# Reading the interface between a nanobody and an immunity 53 family protein

The target is an immunity 53 family protein from Alteromonadales.

Target sequence: MSNIVEIQEWFLSQCDEDWEHSYGIKIETLDNPGWRIEIDLSETLLENAVFEPVQLDYESDNNWLTCFVEDNKFKCACGPTMLDKGFELFLKWSKGI

Starting nanobody, numbered sequentially along the chain: QVQLQESGGGLVQAGGSLRLSCVASGRISSSDPMVWFRQAPGKERKFVAAILLTVTRYAESVKGRFTISRDNAKNTVHLQMNSLKPEDTAVYYCHSLDYDSAKKYWGKGTQVTVSS

Predicted complex (target, then binder):
């Protein structure tokens, strides 16, 4: 199963006609270039879970990633080729809880 | 706007130690990764070590010899380099990513030369 399908399933699992009106997932491009993923964790099973921060591959303009949890959000910024890796890191963390 | 300034480079004999410092002027958060890279003459810039929050990561060639640390009160990152080898000779660059803007910043570099 692809990571994008699993992200969709995780999002749907949070939707209870209330959560999705206040919270959600934001995915946007960055002009350096790259991607940002921010996933709200408030009122989810991940709200108080510990995420070990990840930084990868700063040797390349295309293949870099930084992920951490702050302010009840999973936060990831990454290079243009690393969006799927960002999803993978979130999904692995969510399943290990 | 962030400016990064490295210091602590120099000439040292093999087996010796040096401590590099990188001071940031401007806003730096512990959630902004701080990274050391190095570049030998005629070679590509290579990753050495990184710190994000409290988690550290090292290139295999420096594991056990180099230690990265951060002093948030002083906006400073250090690279303690022990058991230095001639192969560690390079210009060492400090690098940061400001998460909020996704902008990358580089210092000017500090020369490390390890003689046999």

Every structure and every effect on binding described here is predicted by computation, not measured.

## Round 1: H95M and K103Y

With H95M and K103Y, both in CDR3, the predicted binding outlook is positive relative to the starting sequence. Binder K103 has no stable partner, whereas Y103 rests against target loop residue N32. Position 95 only grazes target Y58, whether histidine or methionine. Elsewhere, binder P33, A50 and L52 gain contacts with target T66, Y58 and F68, respectively, while binder L53 leaves target P53 and binder Y99 loses a backbone hydrogen bond to target R36. The added packing may explain the gain, but neither substitution is tested alone. Both enter the parent sequence, the best design so far.

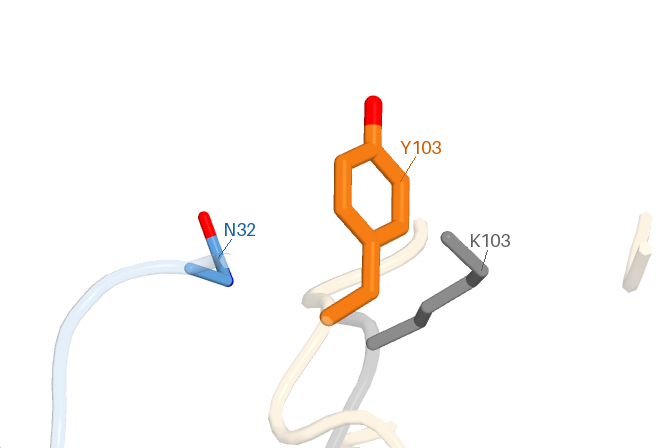
K103Y beside target N32, with the old side chain in gray, the new one in orange and the target in blue. Throughout, dashed lines are the polar contacts of just the one model drawn; the text goes by what most predictions agree on, which may be fewer bonds.

## Round 2: K104V

The K104V mutant should, by prediction, bind much less avidly than the parent sequence. In CDR3, K104 lies against target W64 and hydrogen-bonds to the backbone of target Y58 and S60. Valine keeps no lasting contact, probably because it is too short to reach, and binder F47 also stops leaning on target E59. The lysine stays.

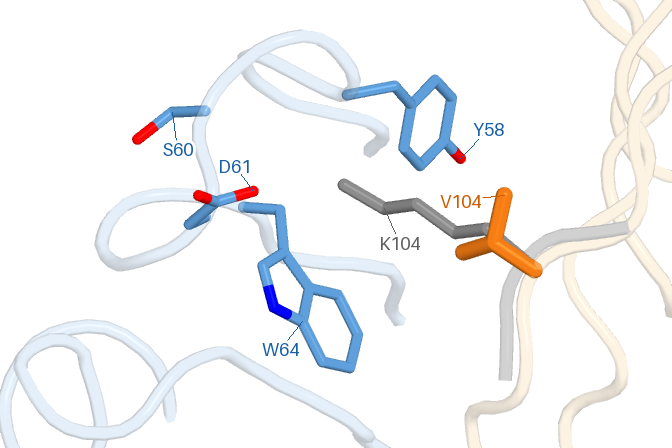
K104V with target Y58, S60, D61 and W64.

## Round 3: V55L

V55L in the binder's CDR2 sends predicted binding down from the parent sequence. Both side chains touch target P53, and the backbone hydrogen bond to target Q55 persists, so the local contacts do not explain the drop. Farther away, framework residue F47 loses its packing and hydrogen bond with target E59, suggesting that the larger leucine shifts how the binder sits. Valine is kept.

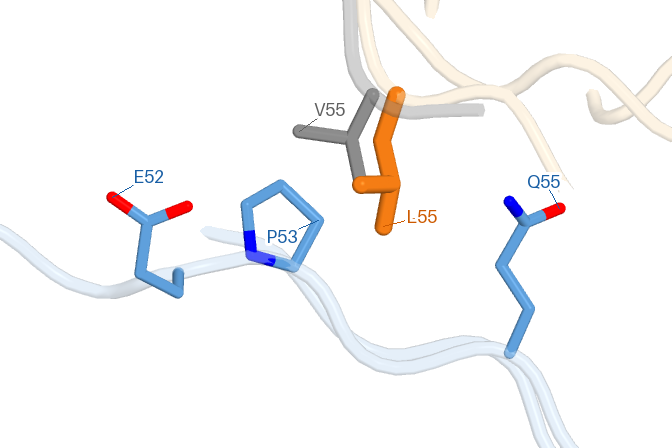
V55L with target E52, P53 and Q55.

## Round 4: S31V and L53V

The pair S31V (CDR1) and L53V (CDR2) is predicted to underperform the parent sequence. V31 keeps serine's contact with target F68 and adds one with E70, while binder position 53 trades target F68 for P53. Binder Y99 regains its backbone hydrogen bond to target R36, but binder L52 comes away from F68. Thinner coverage of that aromatic ring is a plausible cost. Neither substitution is kept.

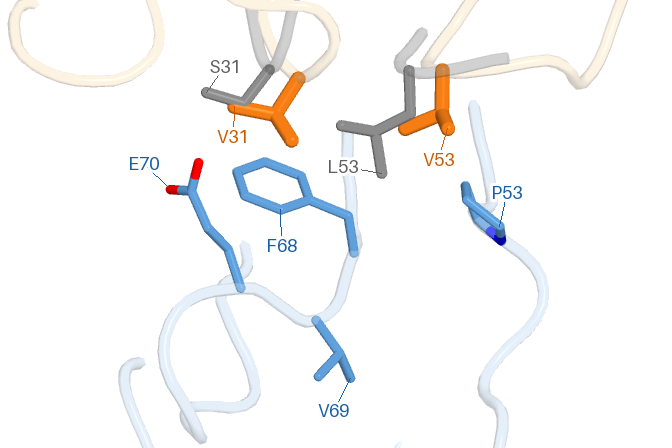
S31V and L53V with target P53, F68, V69 and E70.

## Round 5: L52Y and S101G

Modeling suggests that, with L52Y (CDR2) and S101G (CDR3), the binder loses a great deal of affinity relative to the parent sequence. The variant has no reliably placed complex, so its contacts cannot be read. In the parent, L52 nestles among target P53, Q55 and F68, and S101 only brushes target N32 and R36. Tyrosine might crowd the first site, or glycine might loosen CDR3. Both are dropped.

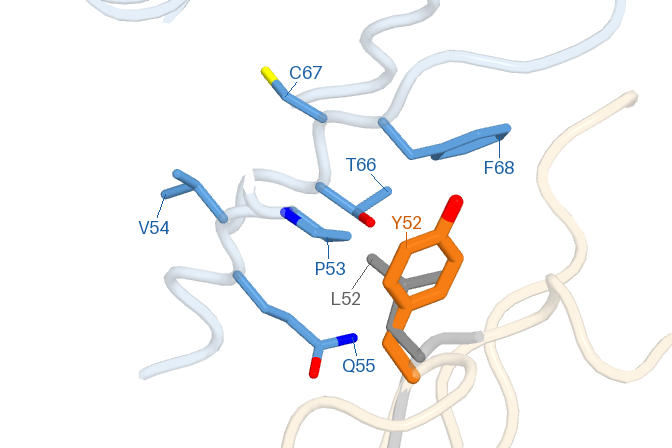
L52Y with target P53, V54, Q55, T66, C67 and F68.

## Round 6: R57K and K104M

For R57K (CDR2) with K104M (CDR3), the computed binding outlook is favorable against the parent sequence. K57 preserves arginine's contact with target Q55 and adds a hydrogen bond to that residue's backbone. M104 gives up lysine's hydrogen bonds to target Y58 and S60 but still lies against W64. Since valine loses that contact, reach may matter more than charge at position 104, although the gain cannot be assigned to either substitution. Both are carried forward.

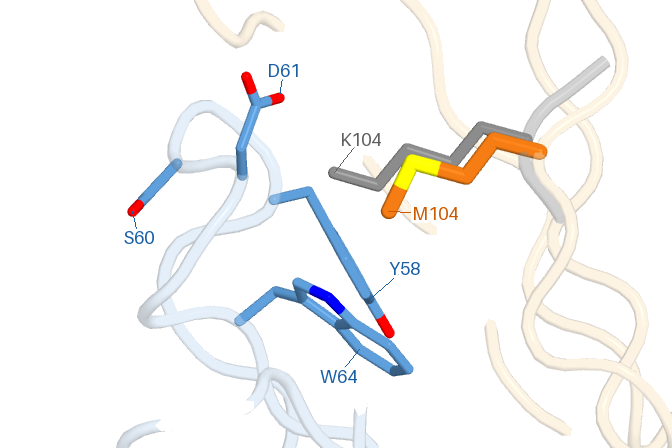
K104M with target Y58, S60, D61 and W64.

## Round 7: S31N and A102W

The mutant with S31N (CDR1) and A102W (CDR3) is expected to bind far less avidly than the parent sequence. No trustworthy binding arrangement emerges. In the parent, S31 touches target F68 and hydrogen-bonds to E70, while A102 sits against target L30 with its backbone bonded to N32. Tryptophan may be too bulky so close to the target, but asparagine could also contribute. The parent stands.

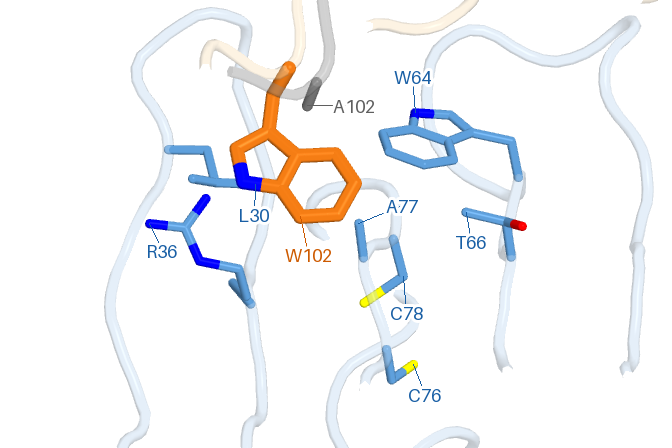
A102W, laid onto the earlier design's pose, with target L30, R36, W64, T66, C76, A77 and C78.

## Round 8: L52F and Y103D

With L52F (CDR2) and Y103D (CDR3) on the binder, predicted binding falls sharply from the parent sequence. F52 retains leucine's partners and also reaches target V54 and C67, whereas D103 all but loses tyrosine's contact with target N32. Binder P33 and A50 pull away from target Y58, and binder F37 from target E59. More contact at one position can thus accompany a poorer fit overall. The ring may act as a wedge, or aspartate may be unwelcome near target D31. Neither is kept.

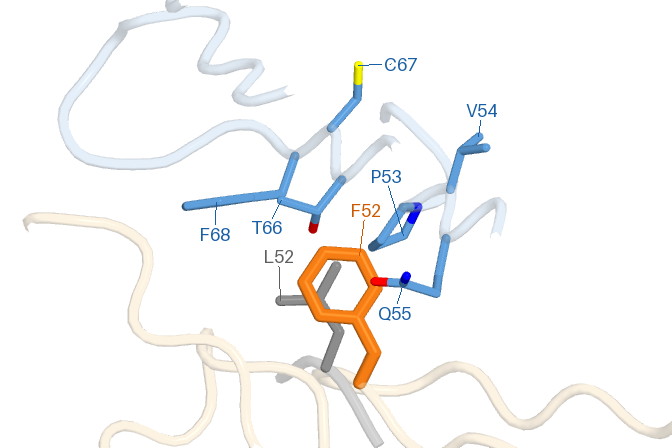
L52F with target P53, V54, Q55, T66, C67 and F68.

## Round 9: D100N

D100N, in CDR3, roughly matches the parent sequence in predicted binding. Both residues hydrogen-bond to target R36 through the backbone. The negative charge therefore seems to add little, despite the neighboring arginine. With no clear gain, aspartate remains.

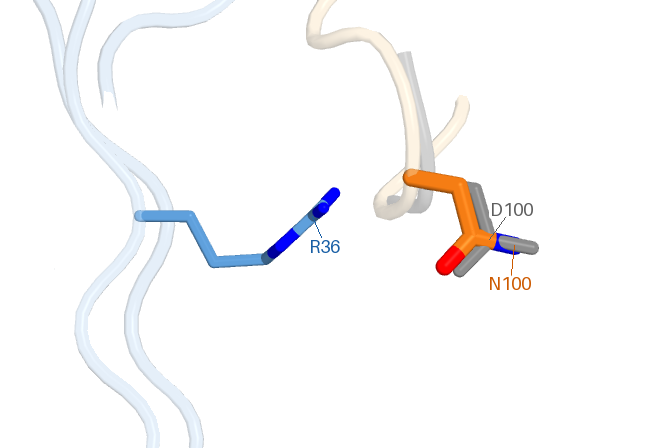
D100N with target R36.

## Round 10: Y99W

Modeling indicates that Y99W, in CDR3, costs the binder affinity relative to the parent sequence. Both rings lie across target strand residues R36, E38, F68, K75 and A77, but only tyrosine hydrogen-bonds to E38. Its hydroxyl appears to provide something that a larger aromatic surface cannot replace. Tyrosine stays.

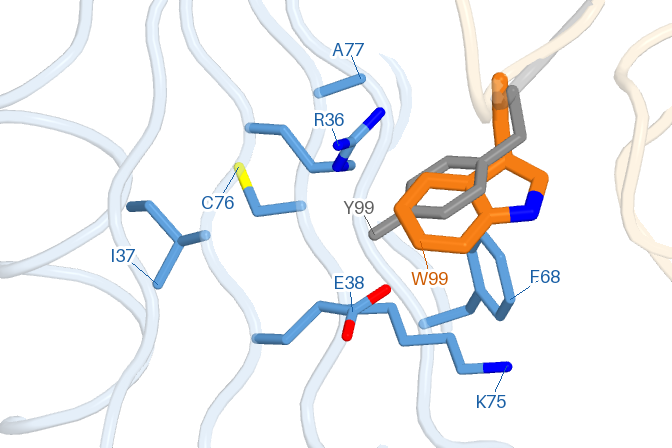
Y99W with target R36, I37, E38, F68, K75, C76 and A77.

## Round 11: A102G

For A102G, in CDR3, the predicted outlook is better binding than the parent sequence. Glycine gives up alanine's contact with target L30 but keeps the backbone hydrogen bond to N32. Its binder neighbor S101 now forms backbone-to-backbone hydrogen bonds with target D31 and N32. Removing a methyl group probably lets the two loops draw together, which also fits the poor showing of the tryptophan variant. G102 joins the parent sequence.

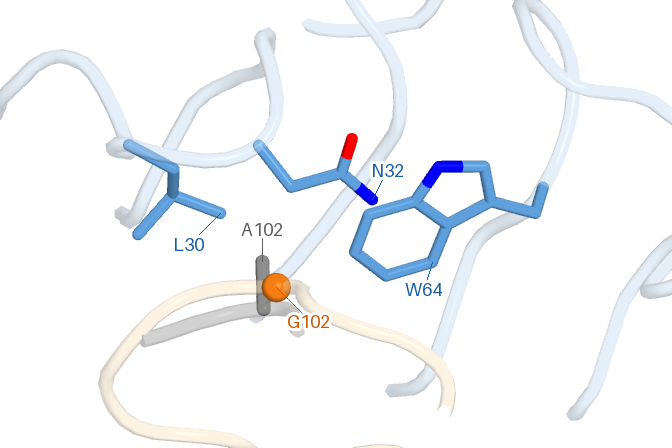
A102G with target L30, N32 and W64.

## Round 12: S101P

The S101P mutant should bind far less avidly than the parent sequence, according to the prediction. This CDR3 position loses its backbone bonds to target D31 and N32 and merely skims L30 and R36. Proline lacks an amide hydrogen and restricts the backbone, either of which could break the pairing. Binder F47 gains contact with target Y58, and binder Y99 a backbone bond to target R36, but binder P33 leaves Y58, and binder F37 and F47 lose contacts with target E59. Serine is retained.

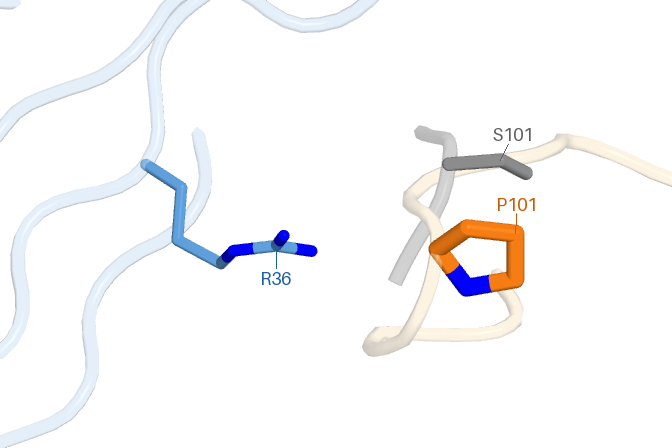
S101P with target R36.

## Round 13: L52T and M104Y

L52T (CDR2) and M104Y (CDR3) on the binder take predicted binding far below the parent sequence. T52 still touches target P53 and hydrogen-bonds to Q55, but no longer reaches F68. Y104, like methionine, meets target W64. Binder F47, A50 and V55 also lose contacts with target E59, Y58 and Q55, respectively. Threonine may underfill leucine's site, though the tyrosine cannot be cleared of blame. Both are discarded.

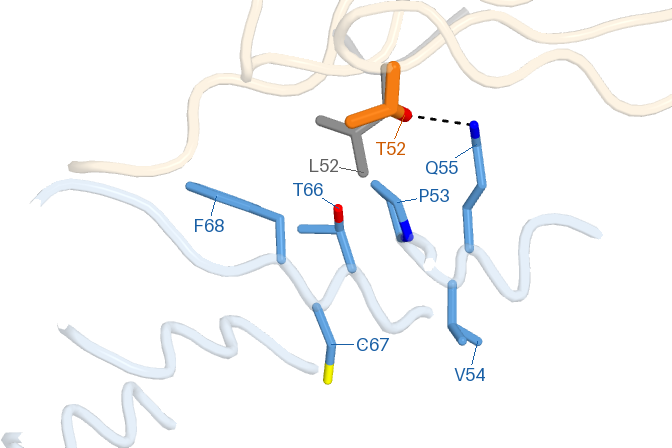
L52T with target P53, V54, Q55, T66, C67 and F68.

## Round 14: P33S and D100F

Together, P33S (CDR1) and D100F (CDR3) are computed to underperform the parent sequence. Binder P33 fits against target Y58 and T66. Serine keeps Y58 and hydrogen-bonds to both it and target Q55, but loses T66. Binder S30 gains a hydrogen bond to target E70, and F100 preserves the backbone bond to target R36. New hydrogen bonds may not repay the loss of proline's rigid, nonpolar ring, or phenylalanine may carry its own cost. The parent is unchanged.

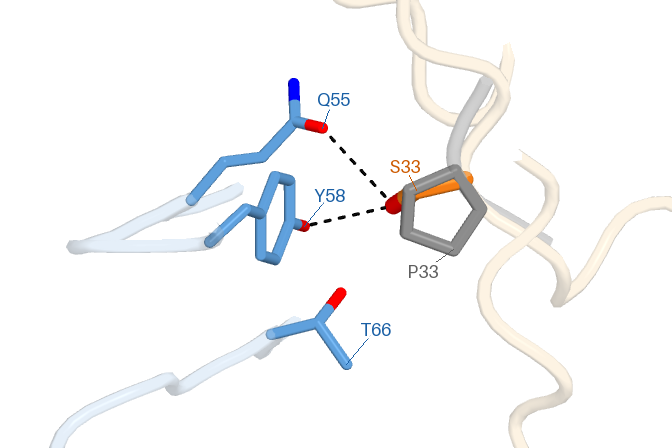
P33S with target Q55, Y58 and T66.

## Round 15: P33G and D100A

Modeling suggests a large loss of affinity from the parent sequence upon P33G (CDR1) and D100A (CDR3). G33 loses target T66 and scarcely meets Y58, while A100 keeps the backbone bond to target R36. Binder M95 gains contact with Y58 as binder A50 loses it, and hydrogen bonds from binder S31 to target E70 and binder S101 to target D31 disappear. The missing proline ring is the likelier cause, though it is not isolated. Neither substitution goes forward.

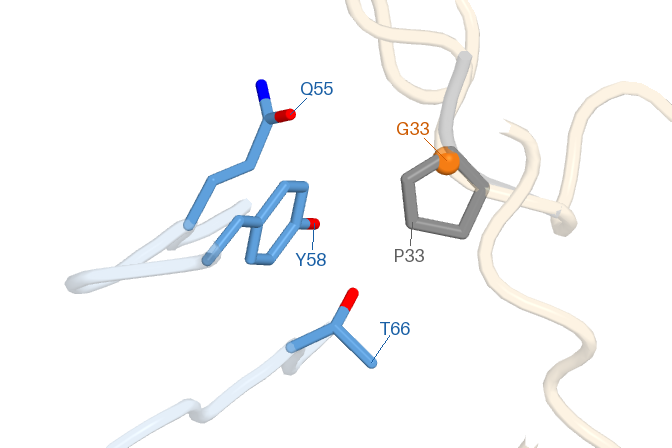
P33G with target Q55, Y58 and T66.

## Round 16: V35T

For V35T, in CDR1, the predicted binding outlook is negative against the parent sequence. Valine presses against target Y58, whereas the similarly shaped threonine hardly reaches it. Binder M95 and M104 pick up contacts with that ring, but binder A50 leaves it and binder F47 separates from target E59. A hydroxyl in place of a methyl seems to suit this nonpolar contact poorly. Valine remains.

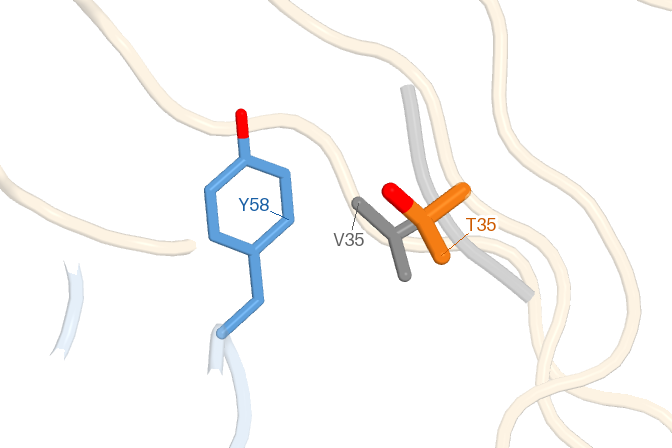
V35T with target Y58.

## Round 17: P33N and V55S

The mutant with P33N (CDR1) and V55S (CDR2) is expected to bind less avidly than the parent sequence. N33 exchanges target Y58 and T66 for Q55. S55 keeps target P53 and gains a hydrogen bond to target E52, but loses the backbone bond to Q55. Binder S31 and K57 also lose their hydrogen bonds, and binder F47 its packing against target E59. The polar replacements appear not to make up for these losses, and both are dropped.

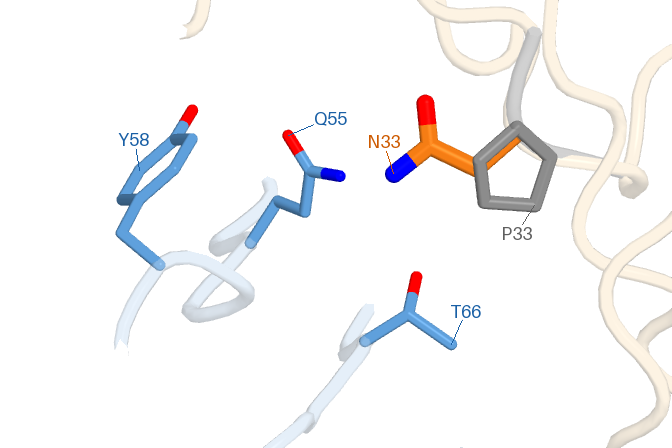
P33N with target Q55, Y58 and T66.

## Round 18: S101R

S101R in the binder's CDR3 lowers predicted binding from the parent sequence. Serine's backbone bonds to target D31 and N32 give way to glancing contacts with L30, D31 and R36, and no salt bridge with D31 appears. Arginine could make the same backbone bonds in principle, so its bulk, or repulsion from target R36, may hold the loops apart. Serine is kept.

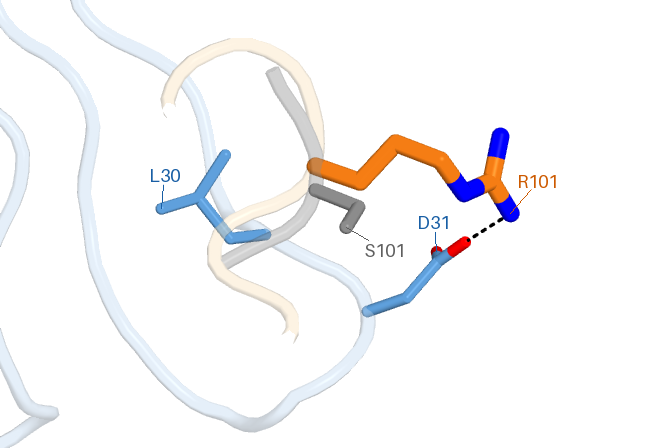
S101R with target L30 and D31.

## The best design

The best design is the one from round 11, carrying R57K, H95M, A102G, K103Y and K104M. It is predicted to bind far better than the starting nanobody, and its interface is modeled with confidence.

Final sequence: QVQLQESGGGLVQAGGSLRLSCVASGRISSSDPMVWFRQAPGKERKFVAAILLTVTKYAESVKGRFTISRDNAKNTVHLQMNSLKPEDTAVYYCMSLDYDSGYMYWGKGTQVTVSS

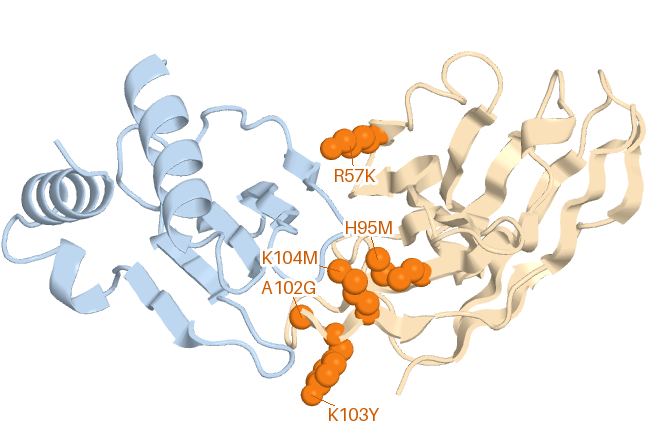
The final complex, with the target in pale blue, the binder in pale orange and side chains that differ from the start as orange spheres.

## What this target wants from a binder

The predictions favor nonpolar packing around target Y58, supplied by binder P33, V35, F37, A50 and L97. Threonine at 35 fares worse, as does every variant replacing P33, although each of those carries a second substitution. Beside this cluster, framework F37 and F47 meet target E59, and contacts there weaken in many of the poorer designs.

On the target's strands, the predictions favor tyrosine at binder 99, combining broad packing with a hydrogen bond to target E38. Binder S31, L52 and L53 cover target F68, while binder V55 and K57 hydrogen-bond to target Q55. Leucine at 52 looks well sized, since both aromatic and smaller polar replacements occur only in much poorer double mutants.

Along the target's D31 and N32 loop, the predictions favor a close backbone approach, with serine at binder 101, glycine at 102 and tyrosine alongside at 103. Position 100 bonds through its backbone and accepts aspartate or asparagine. Position 104 appears to need a long side chain, such as methionine, that reaches target W64.

The changes to avoid, on these predictions, are proline or arginine at binder 101, tryptophan at 99, leucine at 55, valine at 104 and, probably, bulk at 102. An extra local contact seems worth little when it comes at the expense of the fit elsewhere.